# Redesigning a nanobody against an Hpt domain-containing protein

The target is an Hpt domain-containing protein from Sphingobacteriaceae: MSTENEIIIDLTYLRDVASDNTEFMIEMIDIFLAQTPGYVEQLTTAVDQKDWSKMAELSHKIKPTMSFMGVESAKNTLGEIETKSRNQEDYEGIVAEFDKMKETFKMIFIKLEEKKIELIALG

The starting nanobody, numbered sequentially along its chain: EVQLVESGGGLVQPGRSLTLSCAASGSSDDFILWGWYRQAPGKQRELVAAIFQSYTYYADSVKGRFTISRDNAKNSIYLQMNSLRPEDTALYYCARAEFDDEPKIYWGQGTQVTVSS

Modelled complex:
């Protein structure tokens, strides 16, 4: 089980897709930062309402973006929420994992802003 | 597993147009990015245009001249290349970044575009 101090953002995949184009990387980070809070809020509503179908749907929809940005912990958590939601099991576990993930997103957003500043300085 | 097949390359004079096609087989609808790259002799491969969810990206060198589009029924993307210039000469690759167990980029074999005055 990962600890709170092991939040890792690995931009290697994004860099490979971008062919080292820093402007593309910055643009993708901007899109992630702009869109992800809204998805998290929608998923929060679904979790609070114990809406199994919506939790599964939203977790499935958000998961690819986490993979693209190299946020493996969030990708794994969304996968677990999706599976549990489709099986309609372990709601308390879903709530706990989701609450932890929301705290992790606060750090992820900060780290991505820092990385964007680094990329702008290189360009 | 995804297989990508490009077509539509050729030799054209400056100012003319070409349409590149890329058909995917064996894929799902869960791609992260699907787009076109090019590599000119002696240069590094560069991203030309791509579809990322509902967002489209274009390199500055092709903005206003190239248009990427997608046909879901044919599981294909296209690159409409207008006002072609000699510096657009390159081997054009279709590539697809997929959501899967591991991050993967699938590459086509490439189709040659030569713009010669």
């Amino acid at each position: 089980m990962s600890t709170e101090n092991e939040i890792i953002i690995d931009l290697t995949y994004l860099r490979d897709v971008a062919s080292d184009n820093t402007e593309f990387m910055i643009e993708m980070i901007d899109i992630f930062l702009a869109q992800t809070p809204g998805y998290v809020e929608q998923l929060t509503t679904a979790v609070d309402q114990k809406d199994w179908s919506k939790m599964a749907e939203l977790s499935h929809k958000i998961k690819p973006t986490m993979s693209f940005m190299g946020v493996e912990s969030a990708k794994n958590t969304l996968g677990e929420i999706e599976t549990k939601s489709r099986n309609q099991e372990d709601y308390e576990g879903i709530v706990a994992e989701f609450d932890k993930m929301k705290e992790t997103f606060k750090m992820i957003f900060i780290k991505l802003e820092e990385k964007k500043i680094e990329l702008i300085a290189l360009g | 597993e995804v297989q990508l097949v490009e077509s539509g390359g050729g030799l054209v004079q400056p100012g003319r147009s070409l349409t590149l096609s890329c058909a995917a087989s064996g894929s799902s609808d869960d791609f992260i990015l699907w787009g076109w790259y090019r590599q000119a002799p002696g240069k590094q491969r560069e991203l030309v245009a791509a579809i990322f969810q509902s967002y489209t990206y274009y390199a500055d060198s092709v903005k206003g001249r190239f248009t990427i589009s997608r046909d879901n029924a044919k599981n294909s993307i296209y690159l409409q290349m207008n006002s072609l210039r000699p510096e657009d000469t390159a081997l054009y690759y279709c590539a697809r970044a997929e959501f899967d167990d591991e991050p993967k980029i699938y590459w086509g074999q490439g189709t040659q575009v030569t713009v010669s005055s």

All structures and outcomes here are computed predictions, untested by experiment.

## Tyrosine in place of Pro103

The first candidate puts tyrosine in place of Pro103, a residue in the binder's CDR3 loop that rests against target Tyr13. In this model, binding appears no better or worse, so the starting design remains the template, the design to beat.

Tyrosine keeps that contact, reaches target Ser67 and hydrogen-bonds to target Glu72. Binder Gln53 meanwhile loses a hydrogen bond, which may offset the gains.

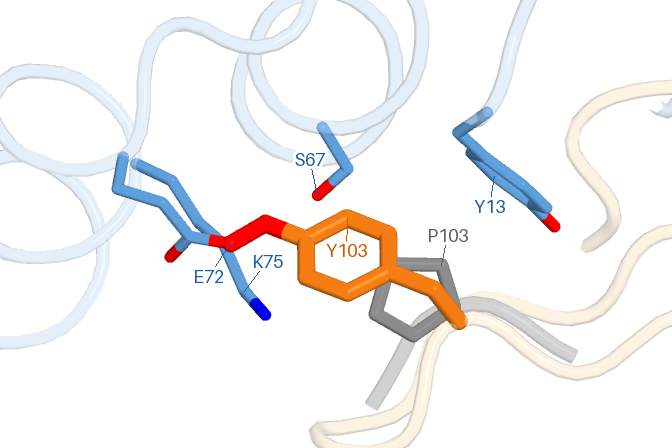
Tyrosine (orange) in place of Pro103 (gray), with target Tyr13, Ser67, Glu72 and Lys75 in blue. Each close-up shows one of several predicted models, with close polar atoms joined by dashes; the text counts only contacts that most of the models share.

## Glutamate in place of Gln53

In CDR2, Gln53 hydrogen-bonds to target Thr65. With glutamate in its place, the complex is predicted to form more readily, and this candidate becomes the template.

Glutamate only grazes target Gln35, Tyr39 and Thr65. The benefit may be indirect: binder Asp30 gains a hydrogen bond to target His60, and binder Tyr37 meets target Ser19.

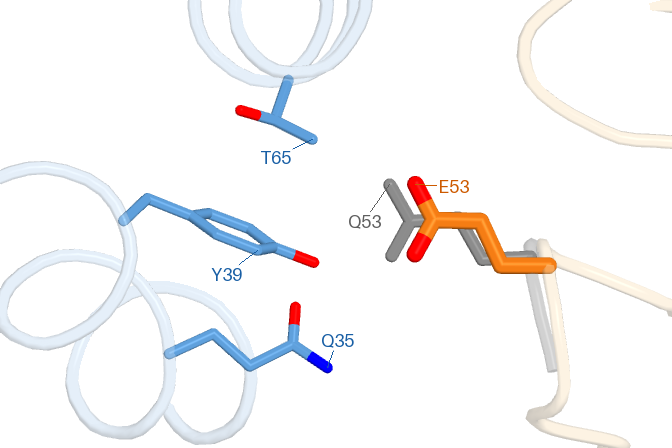
Glutamate in place of Gln53, with target Gln35, Tyr39 and Thr65.

## Leucine in place of Ile32, methionine in place of Tyr57

Ile32 in CDR1 touches target Tyr13 and Phe68, while Tyr57 in CDR2 hydrogen-bonds to target Asn21 and leans on Phe24. The computed effect of replacing both is inconsequential, and the template stays.

Leucine meets target Pro64, Thr65 and Phe68, and methionine lies along target Phe24, Glu27 and Met28. Nonpolar contact may make up for the missing hydrogen bond.

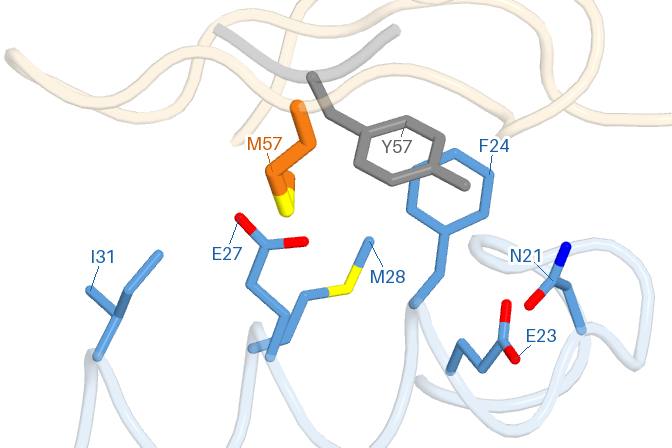
Methionine in place of Tyr57, with target Asn21, Phe24, Glu27 and Met28.

## Arginine in place of Tyr57

The same tyrosine, beside target Asn21 and Phe24, now gives way to arginine. Predicted affinity is compromised, and the substitution is dropped.

Arginine still touches target Phe24 and forms a salt bridge with Glu27, while binder Tyr37 loses target Ser19. The salt bridge probably fails to repay the cost of drawing a charged group out of water.

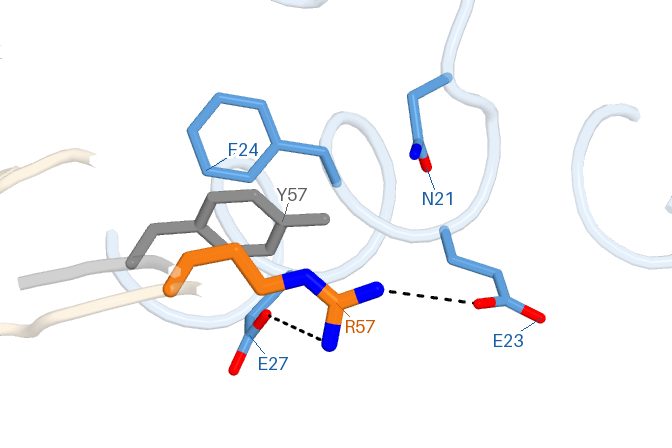
Arginine in place of Tyr57, with target Asn21, Phe24 and Glu27.

## Valine in place of Phe99, leucine in place of Ile105

In CDR3, Phe99 lies against target Lys63 and Pro64, and Ile105 against target Tyr13, Asp16 and Val17. The doubly substituted candidate has higher predicted affinity and becomes the template.

Valine nestles among target Pro64, Ser67 and Phe68, while leucine keeps only Val17. Binder Tyr57 also gains contact with target Glu27. Compact valine may fit the helix surface better than a ring, though either substitution could be responsible.

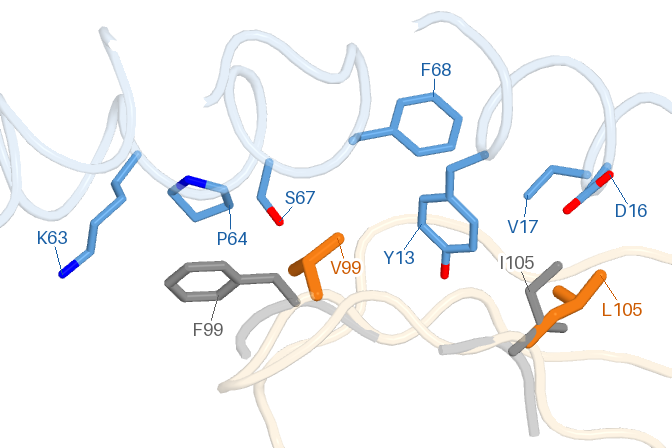
Valine in place of Phe99 and leucine in place of Ile105, with target Val17, Pro64, Ser67 and Phe68.

## Lysine in place of Tyr55, methionine in place of Pro103

Tyr55 in CDR2 hydrogen-bonds to target Glu27 and covers Met28 and Ile31; binder Pro103 touches target Tyr13. With both replaced, modelled association is strongly disfavored, so the template stands.

Methionine keeps target Tyr13, but lysine retains only Ile31. Binder Glu98 and Lys104 also lose their backbone hydrogen bonds to target Tyr13. Trading a well-seated ring for a charge is the likelier cause, although the pair leaves this unresolved.

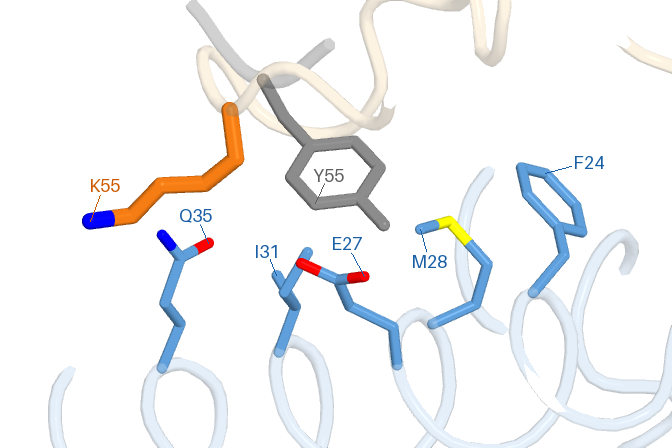
Lysine in place of Tyr55, with target Glu27, Met28 and Ile31.

## Aspartate in place of Trp34, phenylalanine in place of Tyr57

Trp34 in CDR1 makes no lasting target contact. Binder Tyr57 now hydrogen-bonds to target Asn21 and Glu23 and touches Phe24 and Glu27. In this model, the substitutions appear to improve binding, and both enter the template.

Phenylalanine sits against target Asn21, Glu23 and Phe24, suggesting that the ring can do without its hydroxyl. Aspartate finds no stable partner on the target, but an indirect contribution cannot be excluded.

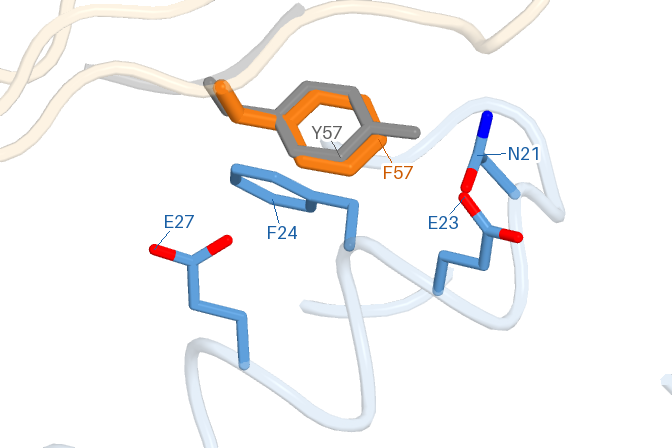
Phenylalanine in place of Tyr57, with target Asn21, Glu23, Phe24 and Glu27.

## Leucine in place of Phe57, alanine in place of Pro103

This candidate replaces the new ring beside target Phe24 and the proline on target Tyr13. The complex is expected to form about as readily, and neither substitution is kept.

Leucine contacts target Phe24, Glu27 and Met28, and alanine still reaches Tyr13. Binder position 57 seems to accept a nonpolar side chain without a ring.

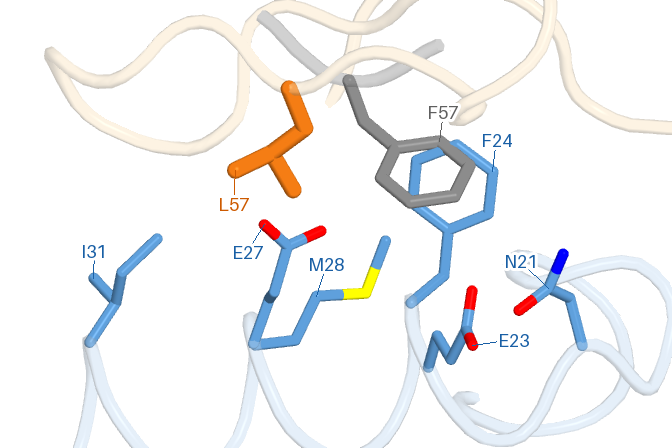
Leucine in place of Phe57, with target Phe24, Glu27 and Met28.

## Glycine in place of Ala59

Ala59 in CDR2 has no consistent contact with the target. Trimming it to glycine is computed to be inconsequential, leaving the template unchanged.

Glycine is equally uninvolved, which probably explains the result. A new hydrogen bond from binder Arg45 to target Ser19 brings no evident benefit.

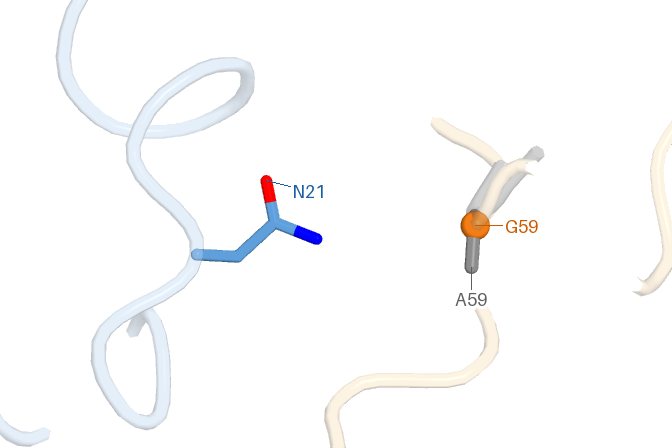
Glycine in place of Ala59, with target Asn21.

## Leucine in place of Phe31, leucine in place of Thr56

Phe31 in CDR1 spans target Pro64 and Phe68, whereas Thr56 in CDR2 has no regular target partner. Introducing the two leucines compromises predicted affinity, and both are discarded.

Binder Leu31 reaches only target Pro64, and Leu56 adds no lasting contact. The lost aromatic pairing may matter, but other candidates shed Phe31's contacts without penalty, so the cause is uncertain.

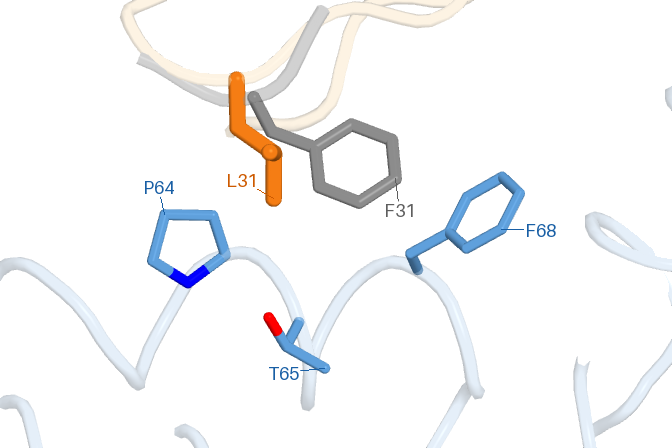
Leucine in place of Phe31, with target Pro64, Thr65 and Phe68.

## Isoleucine in place of Phe52, threonine in place of Glu98

Phe52 in CDR2 just brushes target Met28, and Glu98 in CDR3 makes a backbone hydrogen bond to target Tyr13. The candidate's predicted affinity is similar to that of the template, which is retained.

Isoleucine settles against target Phe24 and Met28, perhaps offset by contacts lost at binder Asp30 and Phe31. Threonine preserves the backbone bond.

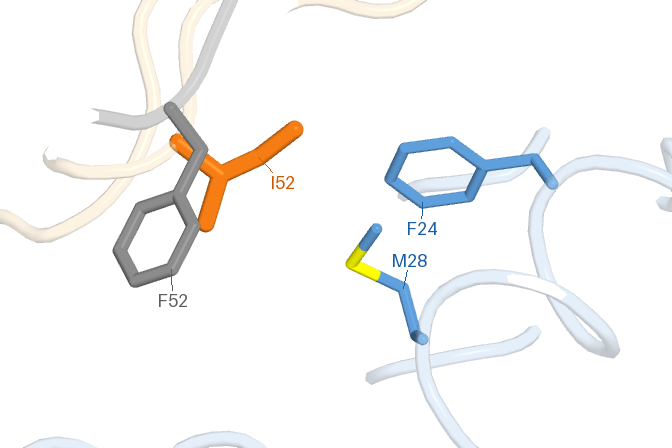
Isoleucine in place of Phe52, with target Phe24 and Met28.

## Glutamate in place of Asp101

Asp101 in CDR3 forms a backbone hydrogen bond with target Lys75. For the binder carrying glutamate, modelled association is on par with the template, so aspartate stays.

Glutamate loses the bond and only skims that lysine, suggesting the interaction contributes little.

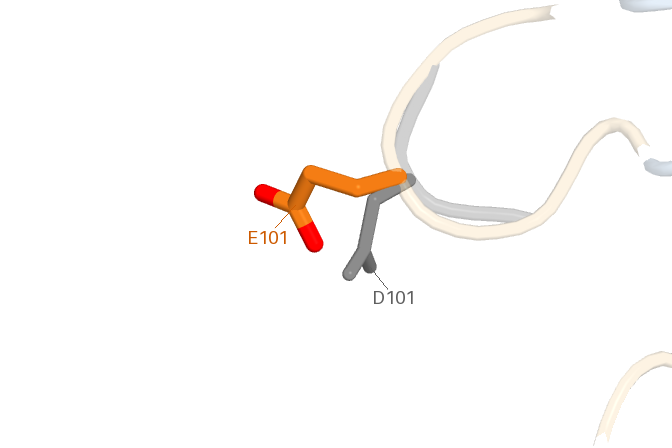
Glutamate in place of Asp101, with no target residue near enough to draw.

## Glycine in place of Asp30

Asp30 in CDR1 hydrogen-bonds to target His60. In this model, glycine appears to leave binding no better or worse, and the template holds.

The bond disappears, as does binder Leu33's contact with target Phe68. Water may satisfy the histidine about as well as aspartate does.

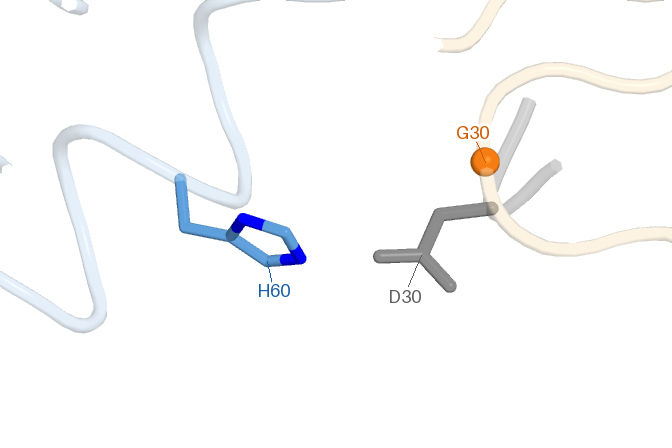
Glycine in place of Asp30, with target His60.

## Serine in place of Asp30, asparagine in place of Phe57

Binder Asp30, the partner of target His60, now changes together with Phe57, which rests on target Asn21, Glu23 and Phe24. The complex is predicted to form less readily, and the candidate is set aside.

Serine has no stable contact, while asparagine touches target Phe24 and hydrogen-bonds to Glu27. Since glycine is tolerated at binder position 30, the loss of nonpolar surface at 57 is the likelier explanation.

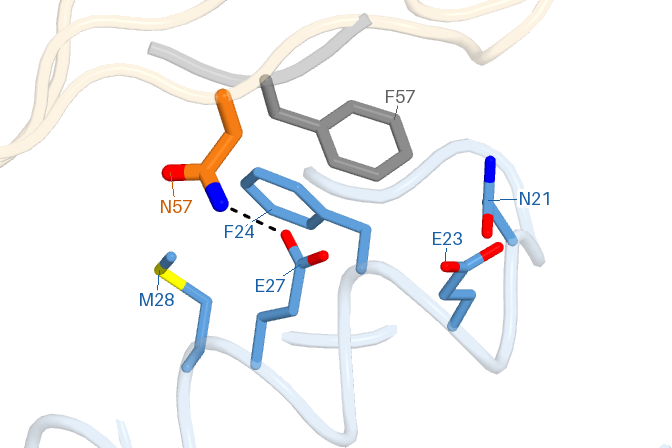
Asparagine in place of Phe57, with target Asn21, Glu23, Phe24 and Glu27.

## Proline in place of Ala59, aspartate in place of Ala97

Binder Ala59 lacks a steady partner, while Ala97 in CDR3 touches target Val17. The computed verdict on this pair is neutral, and neither is carried forward.

Proline grazes target Asn21, and aspartate exchanges target Val17 for contact and a hydrogen bond with Tyr13. The trade may be roughly even.

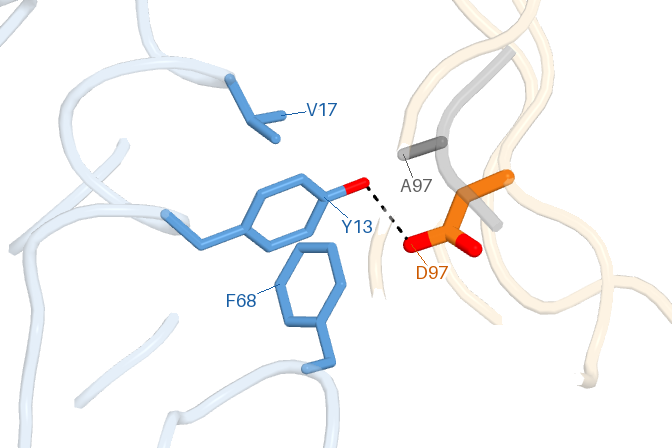
Aspartate in place of Ala97, with target Tyr13, Val17 and Phe68.

## Arginine in place of Ala50, leucine in place of Lys104

Ala50 in CDR2 sits against target Phe24, and Lys104 in CDR3 makes a backbone hydrogen bond to target Tyr13. Together, the substitutions severely compromise predicted affinity, so the template stays.

Leucine preserves the backbone bond. Arginine still meets target Phe24, but binder Tyr37 no longer rests on target Val17. A long, charged side chain probably crowds a space suited to alanine, though it is not tested alone.

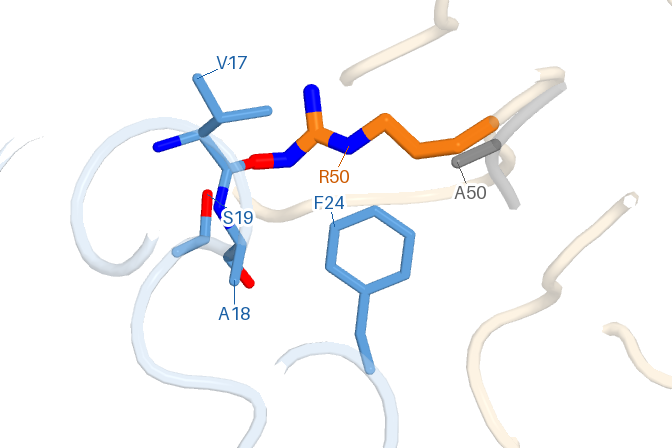
Arginine in place of Ala50, with target Val17, Ala18, Ser19 and Phe24.

## Serine in place of Val99, tryptophan in place of Pro103

Binder Val99 contacts target Pro64, Ser67 and Phe68, with a backbone hydrogen bond to Ser67; binder Pro103 lies on target Tyr13. This candidate has lower predicted affinity than the template and is dropped.

Tryptophan keeps target Tyr13, but serine holds only Pro64. Because binder position 103 tolerates tyrosine, losing valine's contacts seems the likelier cause, although tryptophan's bulk may contribute.

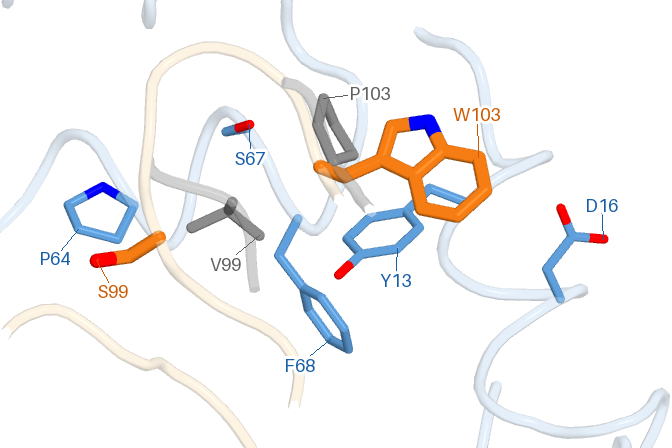
Serine in place of Val99 and tryptophan in place of Pro103, with target Tyr13, Pro64, Ser67 and Phe68.

## Alanine in place of Glu98, glutamine in place of Lys104

Binder Glu98 and Lys104 both make backbone hydrogen bonds to target Tyr13. With alanine and glutamine there, predicted association is on par with the template, which remains unchanged.

Both bonds survive, presumably because they depend on the loop's path more than on its side chains.

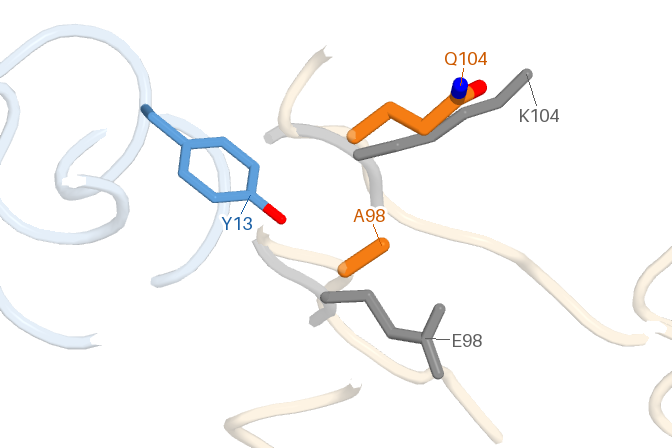
Alanine in place of Glu98 and glutamine in place of Lys104, with target Tyr13.

## The final design and what the target wants

The best design overall: EVQLVESGGGLVQPGRSLTLSCAASGSSDDFILDGWYRQAPGKQRELVAAIFESYTFYADSVKGRFTISRDNAKNSIYLQMNSLRPEDTALYYCARAEVDDEPKLYWGQGTQVTVSS

It carries aspartate in place of Trp34, glutamate in place of Gln53, phenylalanine in place of Tyr57, valine in place of Phe99 and leucine in place of Ile105. It is predicted to bind far better than the starting nanobody, with a confidently modelled interface.

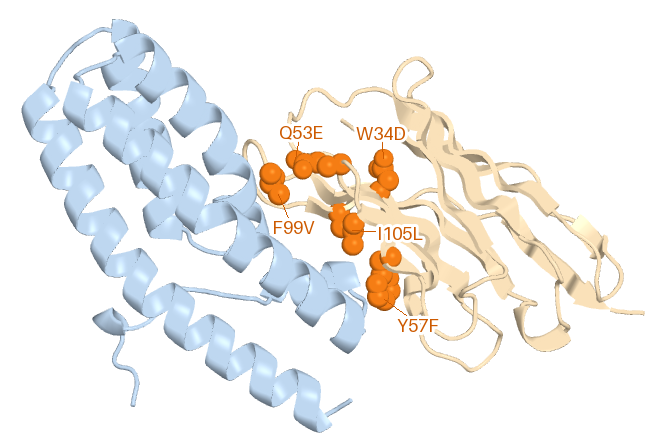
The final complex, with the target pale blue, the binder pale orange and side chains that differ from the start as orange spheres.

The predictions favor nonpolar cover for the target's helices. Target Phe24 is surrounded by binder Leu33, Leu47, Ala50 and Phe57, with binder Tyr55 on nearby target Ile31. Here the binder appears to want a small residue at 50, tyrosine at 55, and phenylalanine or leucine at 57.

Against target Pro64 and Phe68, the favored design uses compact valine at 99 and, less certainly, a ring at 31. Binder Tyr37, Ala97 and Leu105 cover target Val17, while backbone hydrogen bonds from binder positions 98 and 104 hold target Tyr13 and tolerate different side chains. Glutamate at 53 is the only substitution predicted to help on its own, apparently indirectly.

The predictions argue against arginine at 57 and, from paired substitutions, against asparagine at 57, arginine at 50, lysine at 55 and serine at 99. Around target Phe24, they favor keeping a snug nonpolar contact over trading it for a salt bridge or hydrogen bond.